The target was the transcriptional repressor SdpR from Clostridia.

Target sequence: MDLMQVIKALADETRIRMINILRGGDLCVCELETILNINQSNASRHLVKLTNADILKFYKVAKYVYYKINQDALSEFPFLKDIIEKETAKLKMCLADNERLAKYRNSGLSCDDLKVGKSCFK

Starting nanobody, numbered sequentially along its chain: QLQLVESGGGLVQAGGSLRLSCTASGSTGWAGWFRQGPGKEREFVASISGSGGSTYYADSVKGRFTISRDNAKNTLYLQMNSLKSEDTAVYYCAARGSGLSDSGKDHWGKGTRVTVSS

Computed backbone of the complex, before any changes:
Amino acid sequence: MDLMQVIKALADETRIRMINILRGGDLCVCELETILNINQSNASRHLVKLTNADILKFYKVAKYVYYKINQDALSEFPFLKDIIEKETAKLKMCLADNERLAKYRNSGLSCDDLKVGKSCFK
Amino acid sequence: QLQLVESGGGLVQAGGSLRLSCTASGSTGWAGWFRQGPGKEREFVASISGSGGSTYYADSVKGRFTISRDNAKNTLYLQMNSLKSEDTAVYYCAARGSGLSDSGKDHWGKGTRVTVSS
């Protein structure tokens, strides 16, 4: 894992927002798009940059791709752990995303529901 | 399939404390507490990351409630201090199962009732 790659990957508002909501647990691509209110191409572009920097990992379960924080990255770069667990939660844009995440989880919806067009947002 | 069972609810006087527990049948990632008061919609209370390193609270409970977890016991806790009558609700735990077999579904307990009397 390369420090400069990590620093460059963190230098983007959308990627910081992704890291912030993934802090609490794995999310499928549909959930990331829905909570952050971004489209598929925007999400895909940023997710590729985060996975190439080894900040995120992904896996497939049935028809869904899930993303997770790479815990090895947090162990190798303690400053990355501080950013993800402490500093992102202080940012105004991330506070708003946390409110949307809480609303989404309270809705009881899941990746299956989002795939068929259900939503808890306007 | 992941099962969640809440316990620790009961009747308590205002200003008192209760500790809720939620035992999962297996490992979980994200977990949280929600509540539904009489005549109200269910609302978010608190959440915690799978590792336990990150927590988030609704403004109405911040400073009074503490969420925690013991992953060795697959148990989630909610310590509720300085209870108020408006905290009266059925409290539900919810969690996402961890690992590749969990289709991305969140699981919910049946709830435990908390009544705060004046």
């Amino acid at each position: 894992m390369d420090l400069m790659q990590v620093i460059k990957a963190l230098a983007d508002e959308t990627r910081i927002r992704m890291i912030n909501i993934l802090r609490g647990g794995d999310l499928c691509v549909c959930e990331l798009e829905t909570i952050l209110n971004i489209n598929q191409s925007n999400a895909s572009r940023h997710l590729v940059k985060l996975t190439n920097a080894d900040i995120l990992k992904f896996y497939k379960v049935a028809k869904y791709v899930y993303y997770k924080i790479n815990q090895d990255a947090l162990s190798e770069f303690p400053f990355l752990k501080d950013i993800i667990e402490k500093e992102t939660a202080k940012l105004k844009m991330c506070l708003a995303d946390n409110e949307r995440l809480a609303k989404y989880r309270n809705s009881g919806l899941s990746c299956d529901d989002l795939k068929v067009g259900k939503s808890c947002f306007k | 399939q992941l099962q969640l069972v809440e316990s620790g609810g009961g009747l308590v006087q205002a200003g008192g404390s209760l500790r809720l527990s939620c035992t999962a049948s297996g490992s979980t990632g994200w977990a949280g507490w929600f509540r539904q008061g009489p005549g109200k919609e269910r609302e978010f209370v608190a959440s915690i990351s799978g590792s336990g390193g990150s927590t988030y609270y609704a403004d109405s409970v911040k400073g009074r409630f503490t969420i925690s977890r013991d992953n060795a016991k697959n148990t989630l806790y909610l310590q509720m201090n300085s209870l108020k009558s408006e905290d009266t609700a059925v409290y539900y735990c919810a969690a996402r199962g961890s690992g590749l077999s969990d289709s991305g579904k969140d699981h919910w307990g049946k709830g435990t009732r908390v009544t705060v009397s004046s």

All structures and changes in binding described here were computed predictions, not laboratory measurements.

The first mutant altered the binder by Gly97Pro, and its predicted grip on the target tightened. Neither glycine nor proline kept a lasting contact with the target, so direct interactions did not explain the gain. Proline restricts a backbone that glycine leaves flexible, and it may have steadied the loop beside binder Arg96, which formed a salt bridge with target Glu31. This mutant became the reference, the best design so far and the basis for the next substitution.

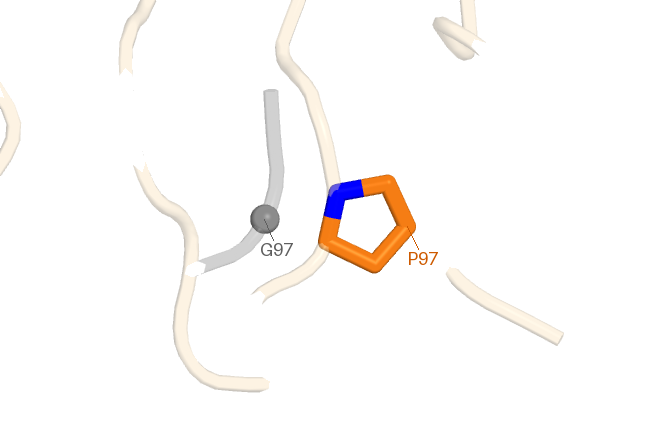
Gly97Pro, with the old residue in gray and the new in orange; target residues, blue in close-ups, were too distant to be drawn here. Only one of the repeated predictions is pictured each time, with dashes for its possible hydrogen bonds; the text follows the consensus of the predictions, so the two can differ.

The next substitution was Gly104Ala, and predicted affinity worsened sharply. Glycine had only grazed target Tyr66, Ser110 and Cys111, whereas alanine rested against Tyr66. Binder Trp30 also gained packing against target Gly24, as did binder Arg42 against target Asn106. These added contacts offered no explanation for the loss, and the substitution was discarded.

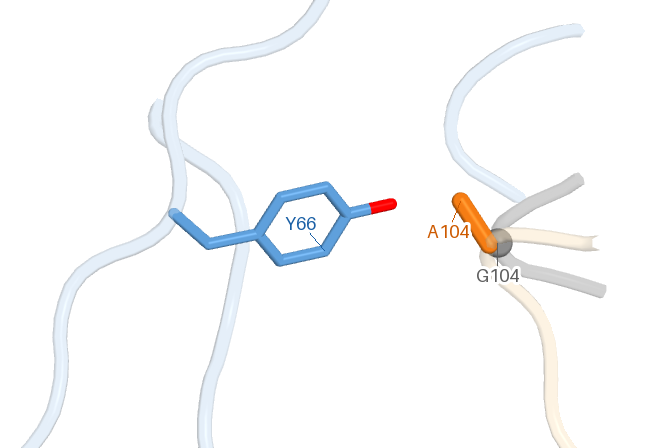
Gly104Ala, shown with target Tyr66.

When Asp102Pro was introduced, the reference remained by far the better predicted binder. Proline sat more closely against target Val61 than aspartate had, but elsewhere binder Ser49 lost its packing against target Gly24. Constraining the loop at this point may have improved one local contact at the expense of the wider fit. Asp102 was retained.

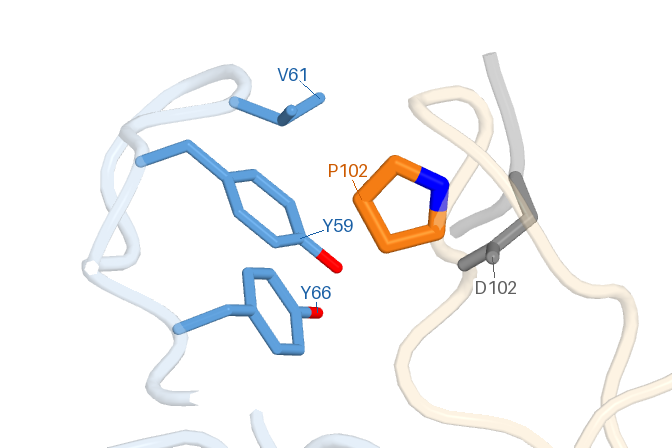
Asp102Pro with target Tyr59, Val61 and Tyr66, the old binder superimposed on the new pose.

Swapped into the reference, Arg96Asp severely impaired predicted binding. The positively charged arginine had formed a salt bridge with target Glu31, whereas the aspartate mutant could not be placed reliably on the target. The likely cause was the charge reversal, which removed that attraction and brought a carboxylate to a surface already bearing the acidic Asp26 and Glu31. The binder kept Arg96.

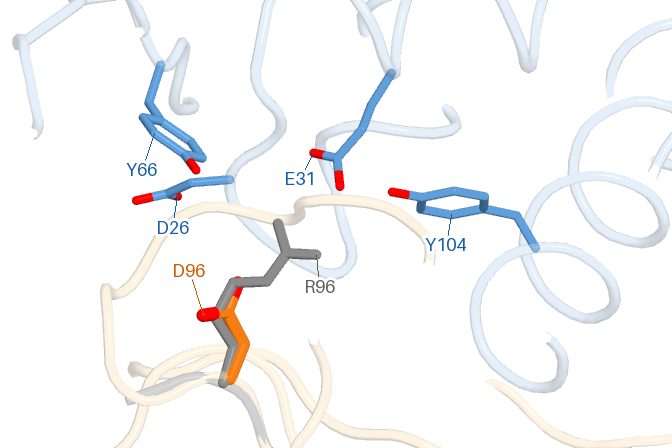
Arg96Asp superimposed on the earlier pose, with target Asp26, Glu31, Tyr66 and Tyr104.

The binder was next altered by Gly29Asn, which strengthened its modelled hold on the target. Glycine had made no persistent contact. Asparagine lay against Asp26, in a target loop, and formed hydrogen bonds to both its backbone and its side chain. An amide can donate hydrogen bonds to an acidic site without adding negative charge, which probably suited this surface. The mutant, carrying Pro97 and Asn29, became the reference.

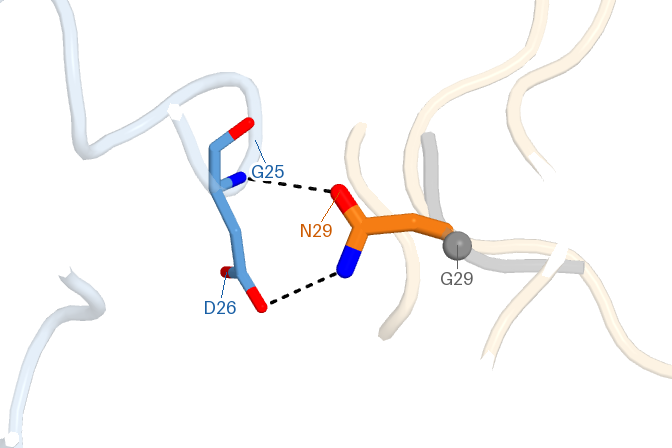
Gly29Asn, shown with target Gly25 and Asp26.

Asn29Ser followed, and expected affinity fell steeply. The hydrogen bonds and packing with target Asp26 disappeared, and serine found no stable partner in their place. Serine is also polar, but it is shorter, so the position appeared to need the reach and geometry of the amide as well as its polarity. Asn29 stayed in the binder.

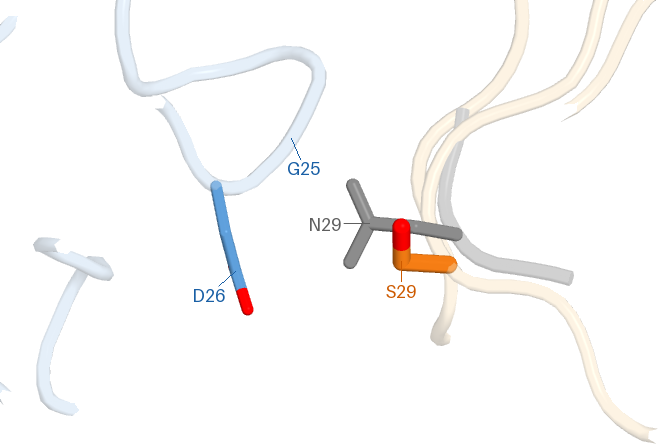
Asn29Ser, shown with target Gly25 and Asp26.

With Gly104Lys in place, the mutant roughly matched the reference in predicted binding. Where glycine had brushed target Tyr66, the long lysine side chain lay against Tyr59, Val61 and Tyr66, and binder Leu100 also gained contact with target Tyr59. However, binder Arg96 lost its hydrogen bond to the backbone of target Asp26. The gains and the loss may have cancelled, and the substitution was not carried forward.

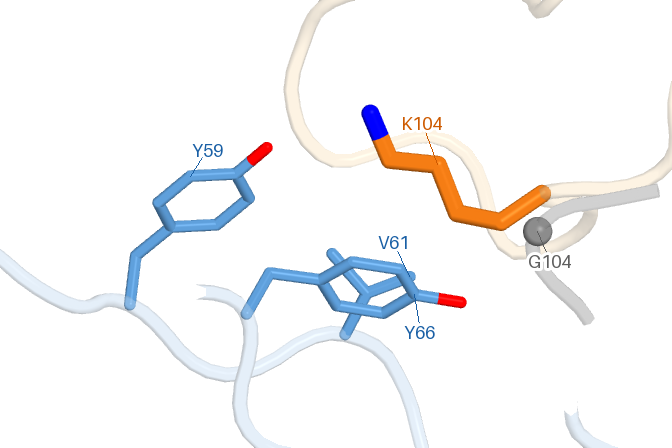
Gly104Lys, shown with target Tyr59, Val61 and Tyr66.

Introduced into the reference, Tyr56Asn scarcely altered computed binding. The tyrosine had leaned on Asn98 in a target helix, a residue that the smaller asparagine only just reached. Since little was lost with the ring, its packing seemed to contribute little overall. The reference was unchanged.

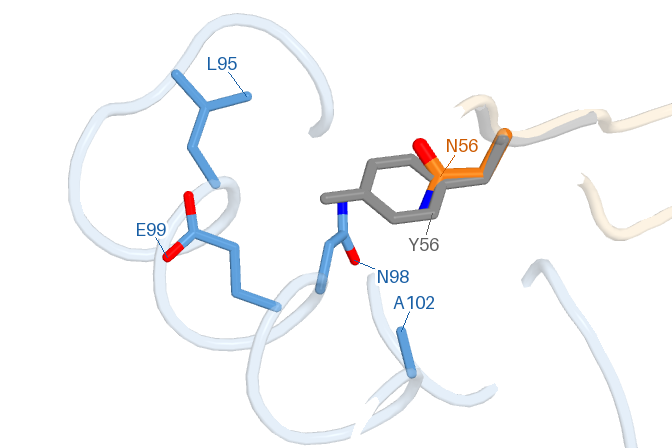
Tyr56Asn, shown with target Leu95, Asn98, Glu99 and Ala102.

The same position was then altered by Tyr56Val, and the predicted grip loosened. Packing against target Asn98 gave way to a glancing contact with Arg23. Binder Gly104 gained a hydrogen bond between its backbone and that of target Cys111, while binder Arg96 lost its bond to the backbone of target Asp26. Because asparagine had been tolerated, removal of the ring was an unlikely explanation by itself. The branched, nonpolar valine may instead have disturbed how the binder sat, and it was set aside.

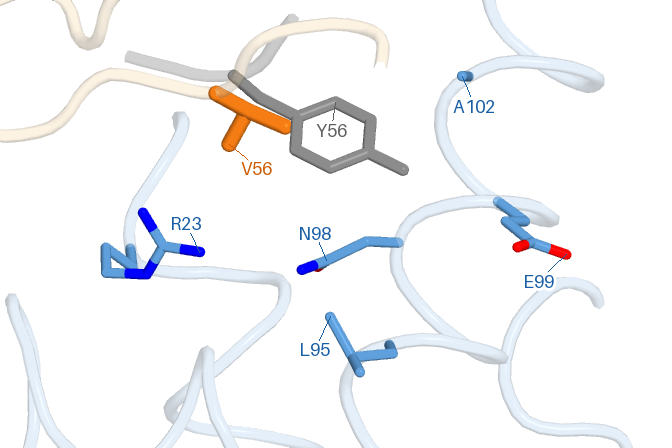
Tyr56Val, shown with target Arg23, Leu95, Asn98, Glu99 and Ala102.

Next came Tyr56Ser, with which predicted affinity was essentially maintained. Serine gave up the packing against target Asn98 and made no consistent contact of its own, again suggesting that this packing was dispensable. Tyrosine, asparagine and serine all carry a polar group that valine lacks, which may have mattered more than size. The reference kept Tyr56.

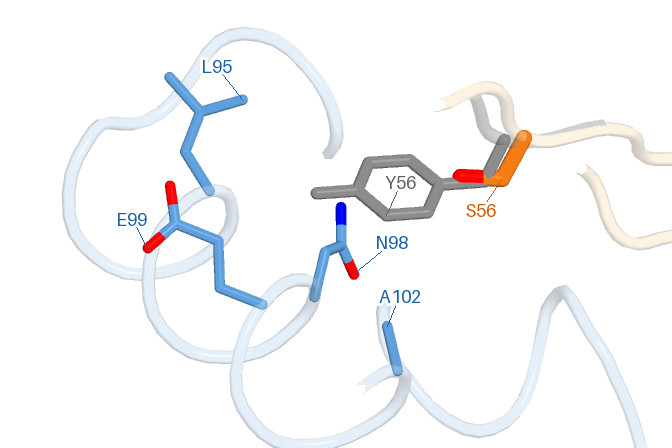
Tyr56Ser, shown with target Leu95, Asn98, Glu99 and Ala102.

When Ser54Lys was made, the reference was predicted to be much the better binder. Serine had fitted against Arg23 in a target helix, but lysine held no steady contact, and the binder shifted on the target. Repulsion between the positive charges of lysine and arginine was a plausible cause. The substitution was dropped.

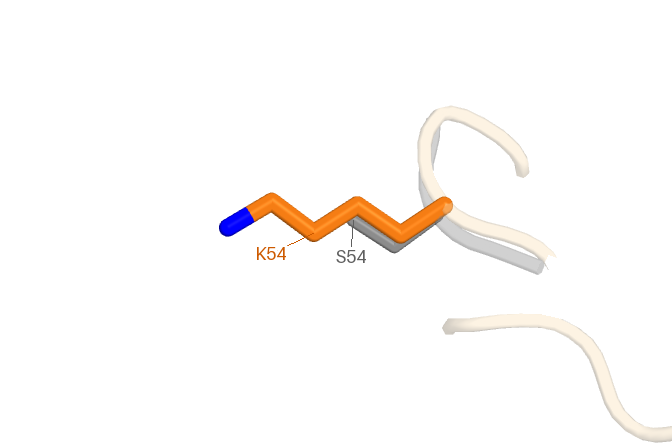
Ser54Lys, with the old binder superimposed on the new pose and no target residue near enough to draw.

Placed in the reference, Ser49Tyr greatly weakened modelled binding. The small serine had nestled against target Gly24, whereas the tyrosine mutant had no dependable bound arrangement. Contact with a glycine means a close approach to the target's backbone, so there was probably too little room for an aromatic ring. Binder Ser49 was retained.

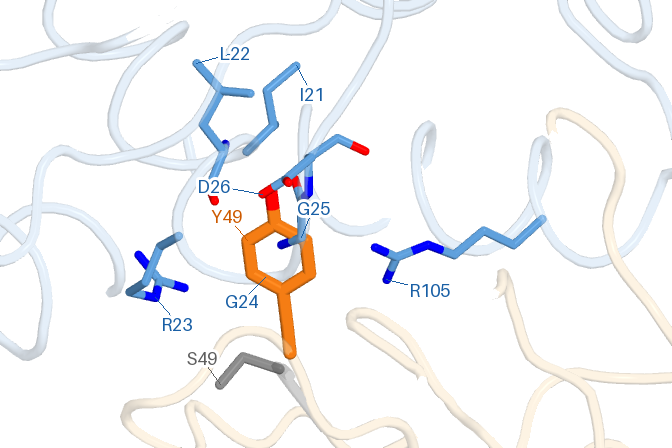
Ser49Tyr superimposed on the earlier pose, with target residues including Arg23, Gly24, Gly25 and Arg105.

Altering the binder by Trp30Lys greatly loosened its predicted hold. Tryptophan had rested against Arg105 in a target helix, and with lysine the binder's placement became uncertain. A broad indole ring is a good partner for arginine, so the loss probably reflected the exchange of that surface for a flexible chain with the same charge as the target residue. The binder kept Trp30.

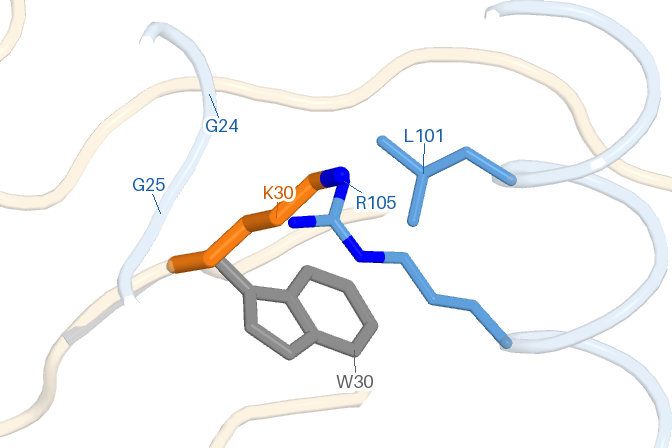
Trp30Lys superimposed on the earlier pose, with target Gly24, Gly25, Leu101 and Arg105.

The next substitution was Ser54Tyr, and predicted affinity improved. Serine had simply packed against target Arg23. Tyrosine preserved that contact, added a hydrogen bond to Arg23 and extended the packing to Gly24. Taken with the lysine mutant, this suggested that the position could accommodate a large side chain if its chemistry complemented arginine, as a neutral ring bearing a hydroxyl does. Tyr54 joined Asn29 and Pro97 in the new reference.

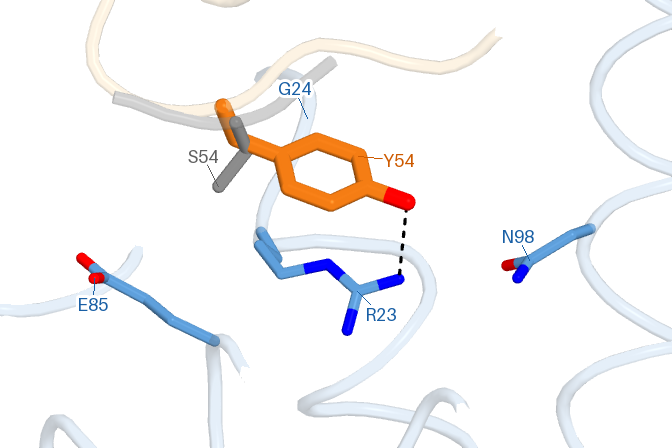
Ser54Tyr, shown with target Arg23, Gly24, Glu85 and Asn98.

With Gly104Phe introduced, the mutant was about equal to the reference as a predicted binder. Glycine had skimmed target Tyr66 and Ser110, while phenylalanine settled against Ala62, Tyr64 and Tyr66. As with lysine here, extra packing brought no clear benefit, and glycine was kept. Tolerance of both large residues argued against simple crowding as the reason for the alanine result, although alanine had been tested in an earlier reference lacking Asn29.

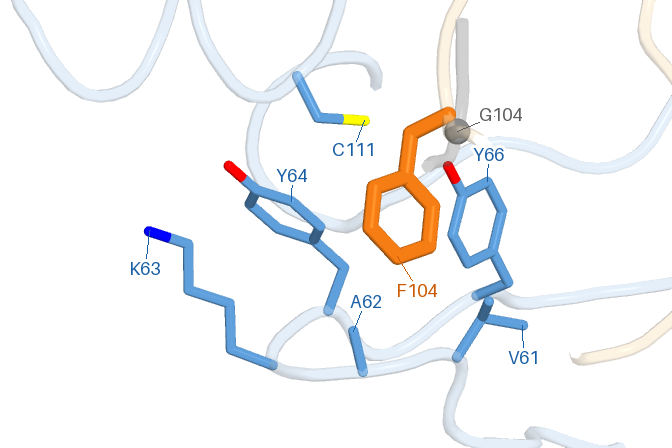
Gly104Phe, shown with target residues including Ala62, Tyr64 and Tyr66.

Swapped into the reference, Leu100Ile left expected binding much as it was. Leucine had made only a faint contact with Val61 in a target strand, and isoleucine made none that persisted. An exchange of similar hydrophobic residues at such a lightly engaged position apparently mattered little, and it was not adopted.

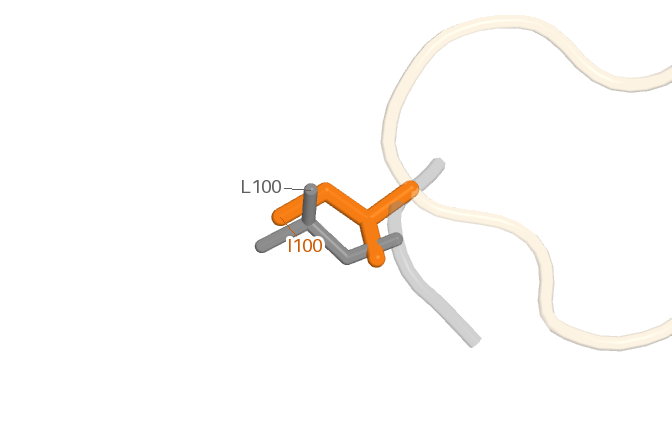
Leu100Ile, with no target residue near enough to draw.

The best design overall thus carried Gly29Asn, Ser54Tyr and Gly97Pro. It was predicted to bind far better than the starting nanobody, and its interface was modelled with confidence.

Final sequence: QLQLVESGGGLVQAGGSLRLSCTASGSTNWAGWFRQGPGKEREFVASISGSGGYTYYADSVKGRFTISRDNAKNTLYLQMNSLKSEDTAVYYCAARPSGLSDSGKDHWGKGTRVTVSS

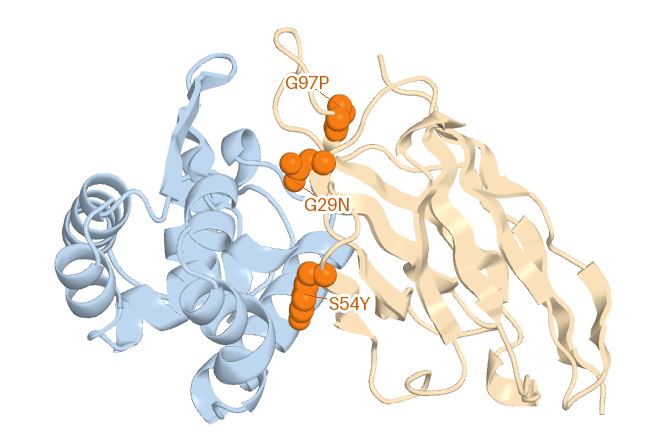
The whole final complex, with the target in pale blue, the binder in pale orange and the side chains that differ from the start as orange spheres.

The predictions favored a binder that complemented the target's stretch from Arg23 to Glu31. This meant a neutral, hydrogen-bonding aromatic residue at binder position 54 for target Arg23, a small residue at 49 against target Gly24, an amide at 29 for target Asp26, and arginine at 96 to engage target Glu31 and the Asp26 backbone. Proline was favored at 97, perhaps for its effect on loop shape.

Along the target helix from Asn98 to Asn106, the predictions favored the aromatic binder residue Trp30 against target Arg105. In the final model, binder Phe34 also lay against target Arg105 and Asn106, binder Phe44 against target Ala102, and binder Trp108 against target Asn106, to which binder Arg42 formed hydrogen bonds. These additional positions were never varied, so their preferences remained untested. Binder position 56 accepted tyrosine, asparagine or serine, while no replacement tried at 100 or 104 offered an advantage.

The predictions disfavored like charges near charged target residues (lysine at binder positions 30 or 54, aspartate at 96), bulk at 49, a shorter side chain at 29, valine at 56, proline at 102 and, in the one background tested, alanine at 104. Extra packing alone did not reliably improve predicted binding to SdpR, whereas packing combined with side-chain hydrogen bonds to its Arg23 and Asp26 did.